Changing a minibinder against pseudoazurin

The starting design is a 67-residue minibinder that lays its third strand along a strand of its target, pseudoazurin from an Alphaproteobacteria bacterium. All structures and binding effects described here are computed, and none has been measured.

Target sequence: MNALRSLAAAIVLFSAAATQAATFEVKEVNAGPGGNFVFDPGIVRINVGDVVKFIATDMNDSVNSIRGGIPAVAAGFASRRSVDYWLEFTVPGIYAYECTSHRSLGMVGLIIVGNDTSNLAAVQKLDLGAQLANQRLTALVAQISTLTGTAGYAQPAKRLASRSPLAAVPDTHACPSP

Starting binder sequence: MSKKLYAAVPYYDPETGKIYKYVVVEAENPEDAIRKIREKGFTGFQSEFADTLEEAIEIAKELLKLQ

In silico complex, binder last:
């Protein structure tokens, strides 16, 4: 009787710790089978509160948000070079980012947080000052609908967090705006 | 793997958009560090790990300068 109850208690304790945000991996690659100077994968969709681990596979790479390429209420980000870097995303939307050392070589990526694509027009207007970067960004943007389509979500509904009657107020929701 | 994970956590001043604060945690693995950072009330963070507390503090200061 006591041993059975002890086992049941131990099982319950182990299961109580199971509710964690997911971590997604993105490799920073200068040369490889997927191409030169790429983030691998180049686009990923995550849930709000998930974390992306950027893996410094090769040297002299960094992860930097592109100005005008992230949700207006989201914090920008900038990593050090040549180190693994974890970034938690709490504001839904499209995040365009780059390696500043290799932007001209097309080292750009996208992260889609939730199913909010309300800043798509801003991302589409980006000019990164380099033909390769613009071409690669355009190719990634074309993939967004594949990741946000019928995956349980209708785009026209627009996220209440970004379109609510509190549109100016939700940015006080622990997500810095200016 | 008993690495100590130390992190820098962004906190923005709304008037300037600059990050002024950081947190350093000692953790067994990245998932443990993320949990501890959240328990301290930090969200929307960026993080790196280091082998020593002194290194973690220097990393956090460097991350603040980059923002």
């Amino acid at each position: 009787m006591n041993a059975l109850r002890s086992l049941a208690a131990a099982i319950v304790l182990f299961s109580a710790a199971a509710t964690q945000a997911a971590t997604f991996e993105v490799k920073e690659v200068n040369a490889g089978p997927g191409g030169n100077f790429v983030f691998d994968p180049g686009i990923v969709r995550i849930n709000v509160g998930d974390v992306v681990k950027f893996i410094a596979t090769d040297m002299n790479d960094s992860v930097n948000s592109i100005r005008g390429g992230i949700p207006a209420v989201a914090a920008g980000f900038a990593s050090r070079r040549s180190v693994d870097y974890w970034l938690e995303f709490t504001v839904p939307g499209i995040y365009a980012y780059e390696c500043t050392s290799h932007r001209s070589l097309g080292m750009v990526g996208l992260i889609i947080v939730g199913n909010d694509t309300s800043n798509l027009a801003a991302v589409q207007k980006l000019d990164l000052g380099a033909q390769l970067a613009n071409q690669r960004l355009t190719a990634l943007v074309a993939q967004i609908s594949t990741l946000t389509g019928t995956a349980g979500y209708a785009q026209p509904a627009k996220r209440l967090a970004s379109r609510s009657p509190l549109a100016a107020v939700p940015d006080t929701h622990a997500c810095p705006s200016p | 793997m008993s690495k100590k994970l130390y992190a820098a956590v962004p906190y923005y001043d709304p008037e300037t958009g600059k990050i002024y604060k950081y947190v350093v945690v000692e953790a067994e693995n990245p998932e443990d560090a993320i949990r501890k950072i959240r328990e301290k009330g930090f969200t929307g963070f960026q993080s790196e790990f280091a082998d020593t507390l002194e290194e973690a503090i220097e990393i956090a200061k460097e991350l603040l300068k980059l923002q």

Below, residues belong to the binder unless marked as the target's. The backbones of G44, F45 and S47 hydrogen-bond to target E88 and W86. From the first helix, P30 rests on target W86, I34 meets target V51, and R38 forms a salt bridge with target E88. On the other side, E48 and the second helix gather around target R80. Each variant is made from, and compared with, the best design so far.

Does Q46E hurt binding? Prediction: yes, badly. On the third strand, Q46 hydrogen-bonds to target Y85 and lies against Y85 and L87. With glutamate, the complex cannot be modelled reliably. The shape is similar, so the likely trouble is a charge beside hydrophobic residues, or the loss of the amide's hydrogen-bond donor.

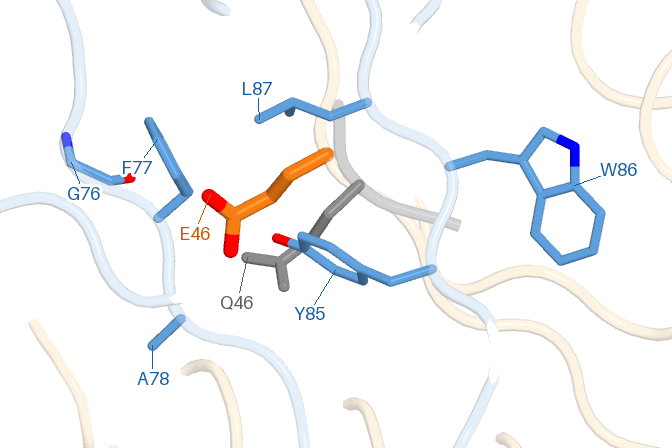
Q46E near target Y85 and L87, with the old side chain gray, the new one orange and target residues blue. In every panel, a dashed line is a polar contact in that particular model; some don't hold up in repeat predictions, and the text doesn't count them.

Is the pair L63V and L66M neutral for binding? Prediction: no, it is detrimental. In the second helix, L63 grazes target A78 to R80 and Y85, while the shorter valine makes no lasting contact. M66 keeps leucine's contact with target A78, and the binder moves. Neither change can be blamed alone.

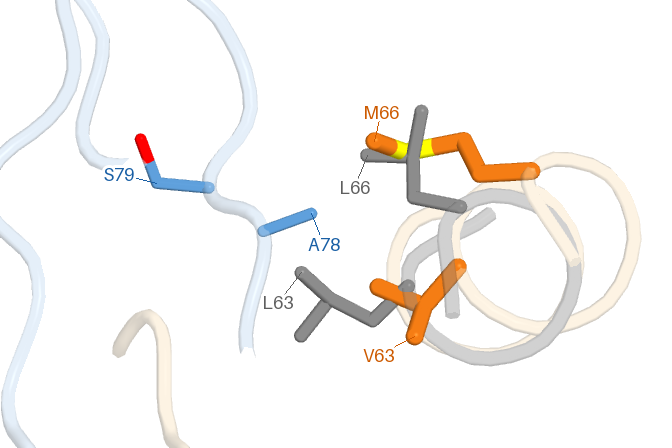
L63V and L66M near target A78 and S79, with the old binder laid onto the new pose.

What impact does G44Q have on binding strength? Prediction: it decreases. G44, in the loop before the third strand, hydrogen-bonds through its backbone to target E88. With glutamine, the binder's placement is uncertain. The loop may need a backbone shape that glycine adopts more easily.

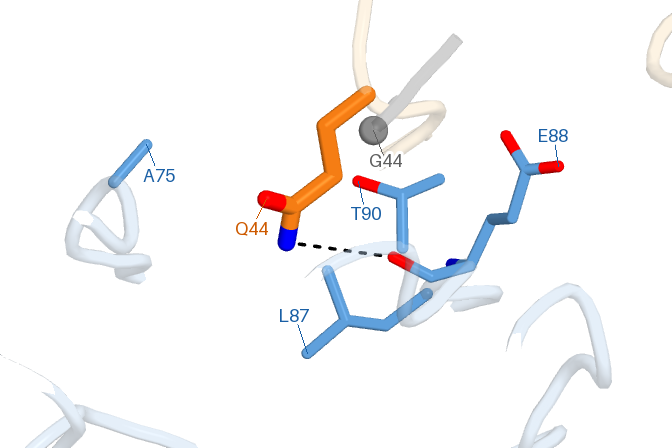
G44Q near target L87, E88 and T90.

Tighter or looser binding after Y12T with Q46F? Prediction: much looser. Y12, on the first strand, only brushes target A75, whereas Q46 hydrogen-bonds to target Y85, which phenylalanine's side chain cannot do. No dependable complex emerges. Losing the glutamine again is a plausible cause, but Y12T may contribute.

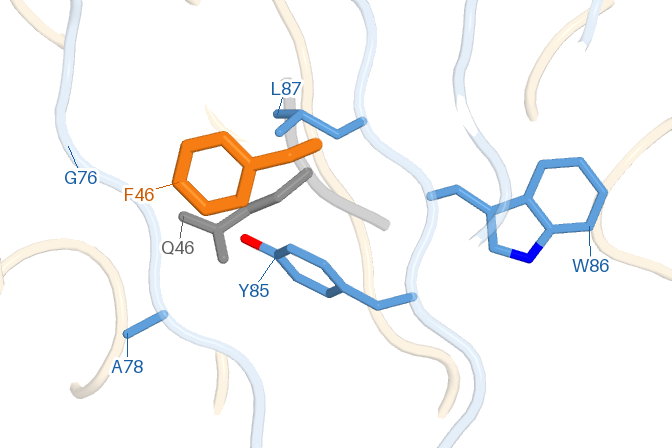
Q46F near target Y85, W86 and L87.

Does R38E hurt binding? Prediction: yes. R38 pairs with target E88 and hydrogen-bonds to the backbone of target G49. The variant has no trustworthy placement, probably because glutamate sets one negative charge against another.

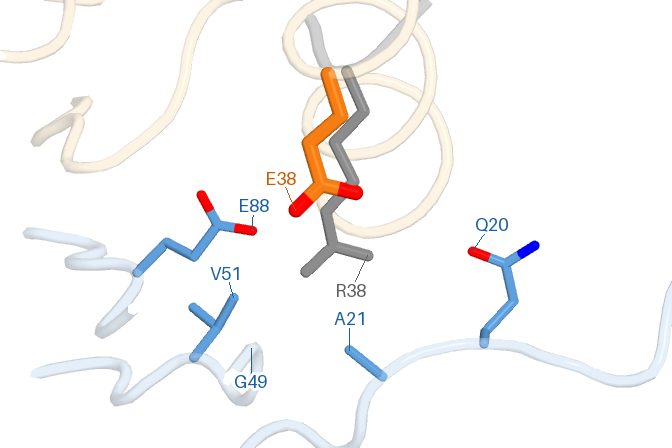
R38E near target G49 and E88, with the variant laid onto the earlier pose.

Is F49Y a neutral change? Prediction: no, it weakens binding. F49, on the third strand, leans against target W86. Tyrosine adds only a hydroxyl, yet the docking becomes uncertain. The extra bulk or polarity may fit poorly here.

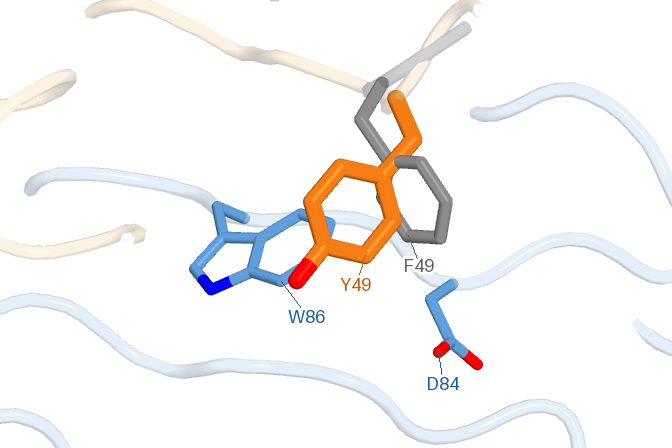
F49Y near target D84 and W86, with the variant laid onto the earlier pose.

How do L63E and L66R together affect binding strength? Prediction: it falls. With both leucines replaced by charged residues, E63 only skims target A78, and R66 has a fainter hold on it than L66 did. The binder moves, and E62 loses contact with target R80. This helix face seems to prefer its leucines.

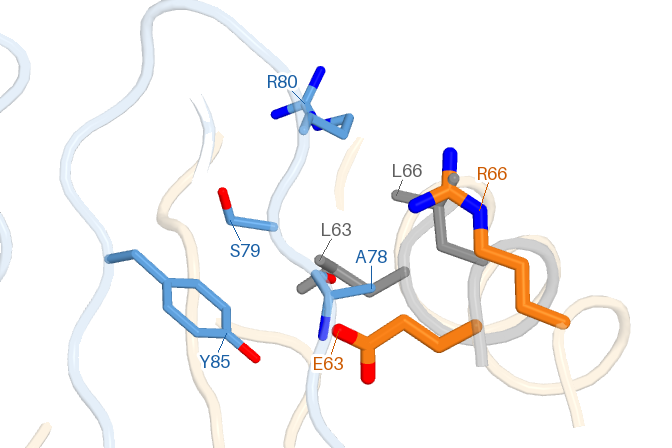
L63E and L66R near target A78, S79 and R80.

Tighter or looser after S47M? Prediction: tighter. Methionine keeps serine's backbone hydrogen bonding with target W86 and adds side-chain contact with its ring. The binder resettles and F49 largely leaves that tryptophan, but the new hydrophobic contact appears to be worth more. S47M is carried forward.

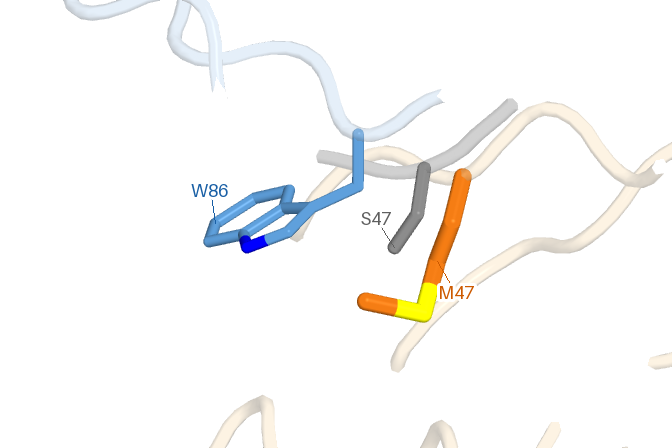
S47M beside target W86.

Do F45E and M47R together hurt binding? Prediction: yes, severely. F45 and M47 pair their backbones with target E88 and W86 and also press against those residues. With both charged, no reliable complex is found. Glutamate may repel target E88 and arginine may cover the tryptophan poorly, but their effects cannot be separated.

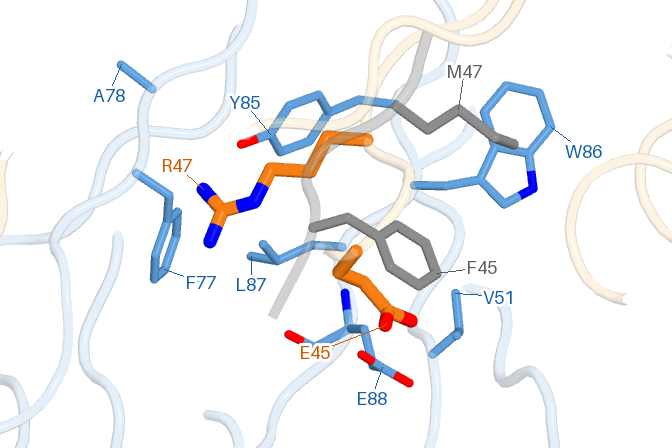
F45E and M47R near target W86 and E88, with the variant laid onto the earlier pose.

Is E48G neutral for binding? Prediction: no, it is very detrimental. E48 forms a salt bridge with target R80, hydrogen-bonds to its backbone, and touches target V83 and Y85. Glycine offers no side chain for any of this and may also loosen the strand. The binder's position becomes uncertain.

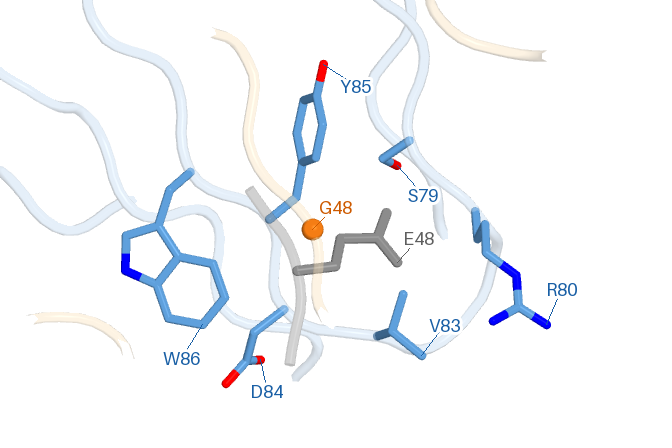
E48G near target R80, V83 and Y85.

What do R38K and F49M together do to binding strength? Prediction: it increases. Lysine keeps arginine's links to target G49 and E88, and M49, like the phenylalanine it replaces, only grazes target W86. As the binder adjusts, E48 loses its contacts with target Y85 and the R80 backbone. The contacts do not explain the gain. Both changes are kept.

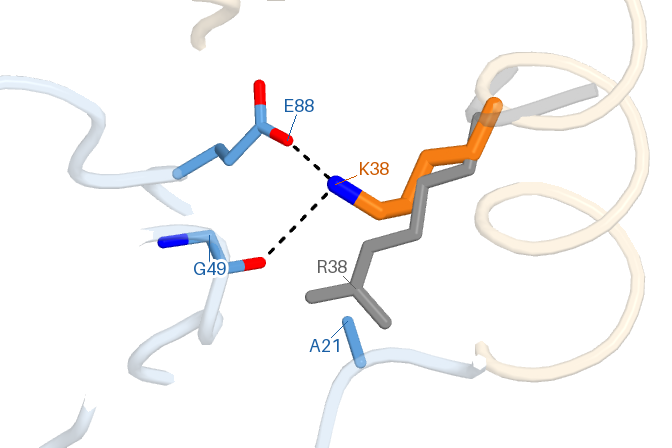
R38K near target A21, G49 and E88, with the old binder laid onto the new pose.

Tighter or looser after K38R? Prediction: neither, really. Arginine makes the same links to target G49 and E88, and a repositioning returns E48 to target Y85. Either positive residue serves, which suggests that F49M supplied the previous gain. K38 stays.

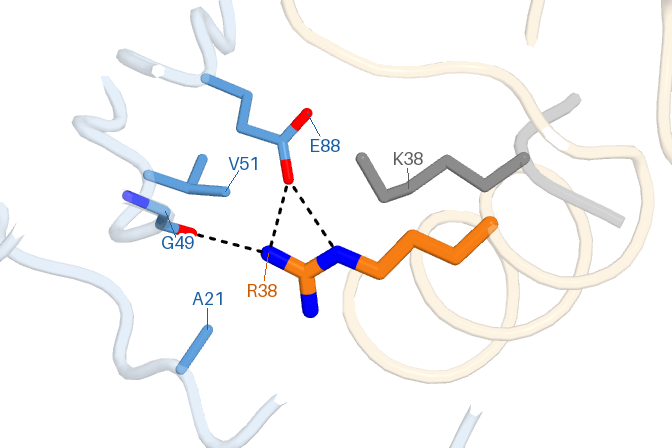
K38R near target G49, V51 and E88.

Does F45Y hurt binding? Prediction: yes. Tyrosine preserves the backbone pairing and side-chain contact with target E88. The binder moves, with Q46 reaching target F77 and E48 regaining target Y85 and the R80 backbone. These additions leave the loss unexplained, though the hydroxyl may be awkward to accommodate.

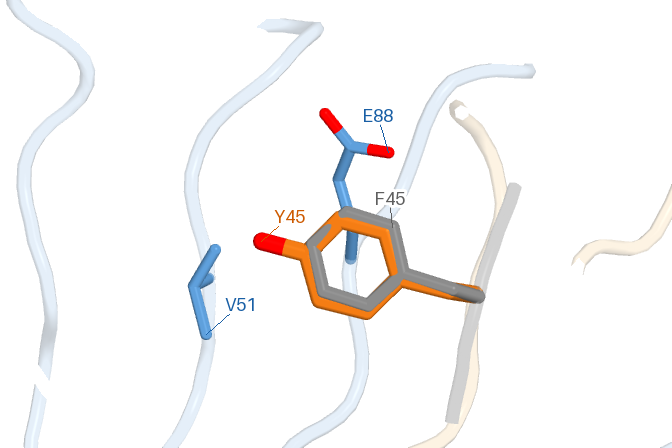
F45Y near target V51 and E88.

Is the pair K21R and E62D neutral? Prediction: no, it is detrimental. K21, on the second strand, brushes target C175 to S177, where arginine has no lasting contact. D62 stays against target R80 and adds a salt bridge, while Q46 gains target F77 and E48 the R80 backbone. The contacts give no clear cause, and a new salt bridge evidently does not guarantee a predicted gain.

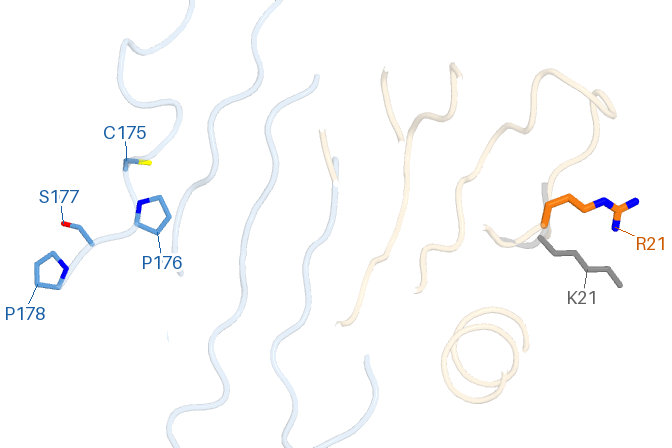
K21R near target C175, P176 and S177.

What impact does M47S have on binding strength? Prediction: it drops sharply. Serine cannot cover target W86 as methionine does, and the complex is no longer modelled with confidence. The starting design manages with serine, so methionine may matter more now that F49 is gone.

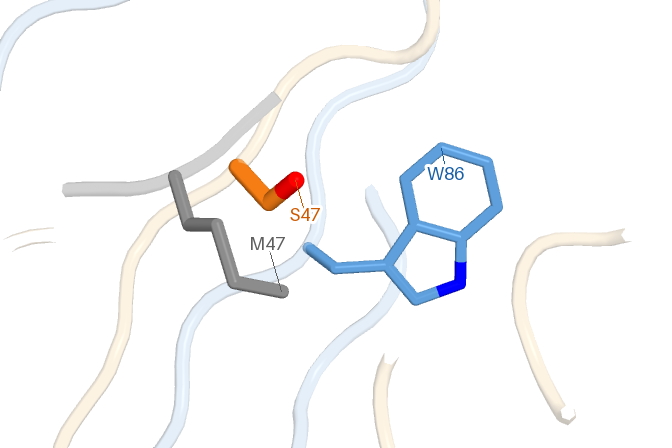
M47S beside target W86.

Tighter or looser after K36V with E48I? Prediction: looser. In the first helix, valine gives up the contact K36 makes with target P170. Isoleucine nestles against target R80, V83 and Y85 as the binder moves, but it cannot form glutamate's salt bridge. The missing charge is a likely cause, although K36V may share the blame.

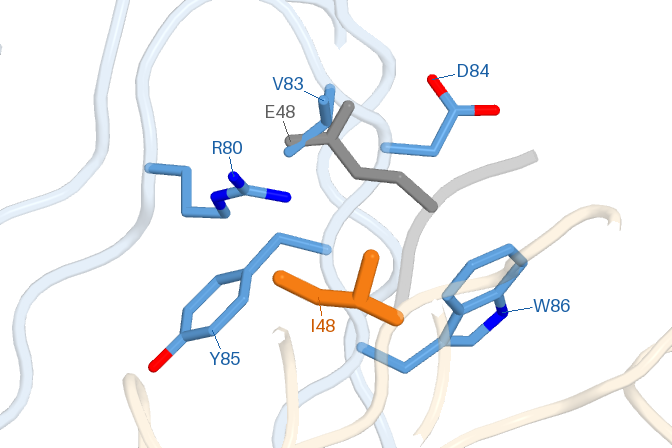
E48I near target R80, V83 and Y85.

Does P10V hurt binding? Prediction: no, it helps greatly. Neither residue at this first-strand position makes lasting contact with the target. The binder reseats, however, bringing Y12 and Y20 against target A75 and letting Y20 hydrogen-bond to the backbone of target G76, while L66 leaves target A78. Valine suits a strand better than proline, so it may help the sheet present these tyrosines. P10V is carried forward.

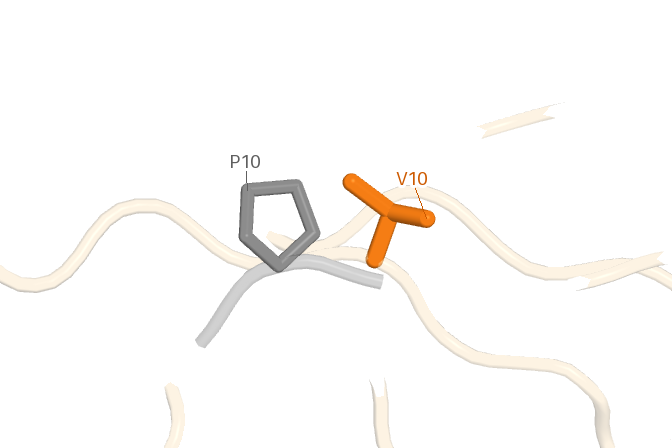
P10V, with no target residue close enough to be drawn.

Is the pair L5M and L53K neutral? Prediction: yes, essentially. Position 5 in the first strand and position 53 in the second helix have no lasting target contact before or after, which may be why they tolerate the changes. Neither is kept.

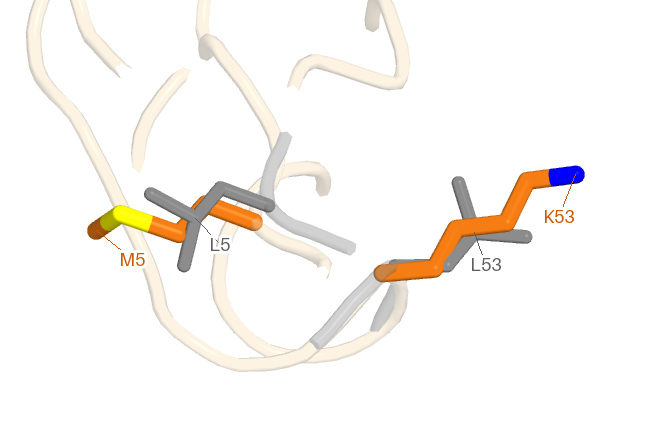
L5M and L53K, with no target residue close enough to be drawn.

The best design overall carries P10V, R38K, S47M and F49M. Its interface is modelled with confidence, and it is predicted to bind far better than the starting design.

Final binder sequence: MSKKLYAAVVYYDPETGKIYKYVVVEAENPEDAIRKIKEKGFTGFQMEMADTLEEAIEIAKELLKLQ

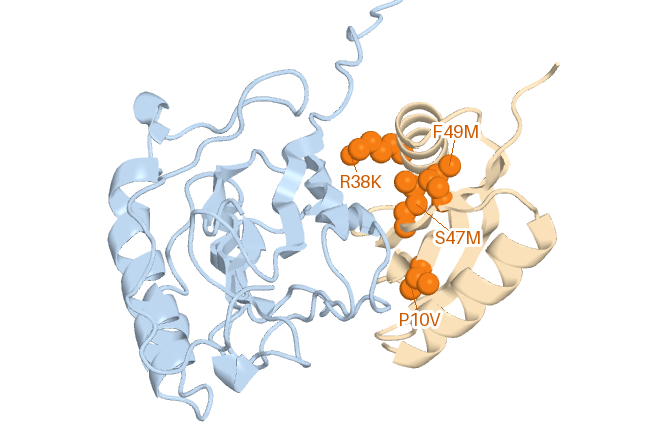
The final complex, with the target pale blue, the binder pale orange and side chains that differ from the start as orange spheres.

Against this target, the predictions favor a binder that pairs its backbone with target W86 and E88, using glycine at 44 and phenylalanine at 45. They favor glutamine at 46 for target Y85, and hydrophobic cover for target W86 from P30, M47 and probably M49. Opposite charges flank this patch: lysine or arginine at 38 for target E88, and glutamate at 48 for target R80. Further out, they favor valine at 10, with Y12 and Y20 meeting target A75 and G76, and leucines at 63 and 66 beside target S79 and R80.

The predictions argue against glutamate at 38 or 46, tyrosine at 45 or 49, glutamine at 44, serine at 47, glycine at 48 and proline at 10. Charging both 45 and 47, or both 63 and 66, is also disfavored.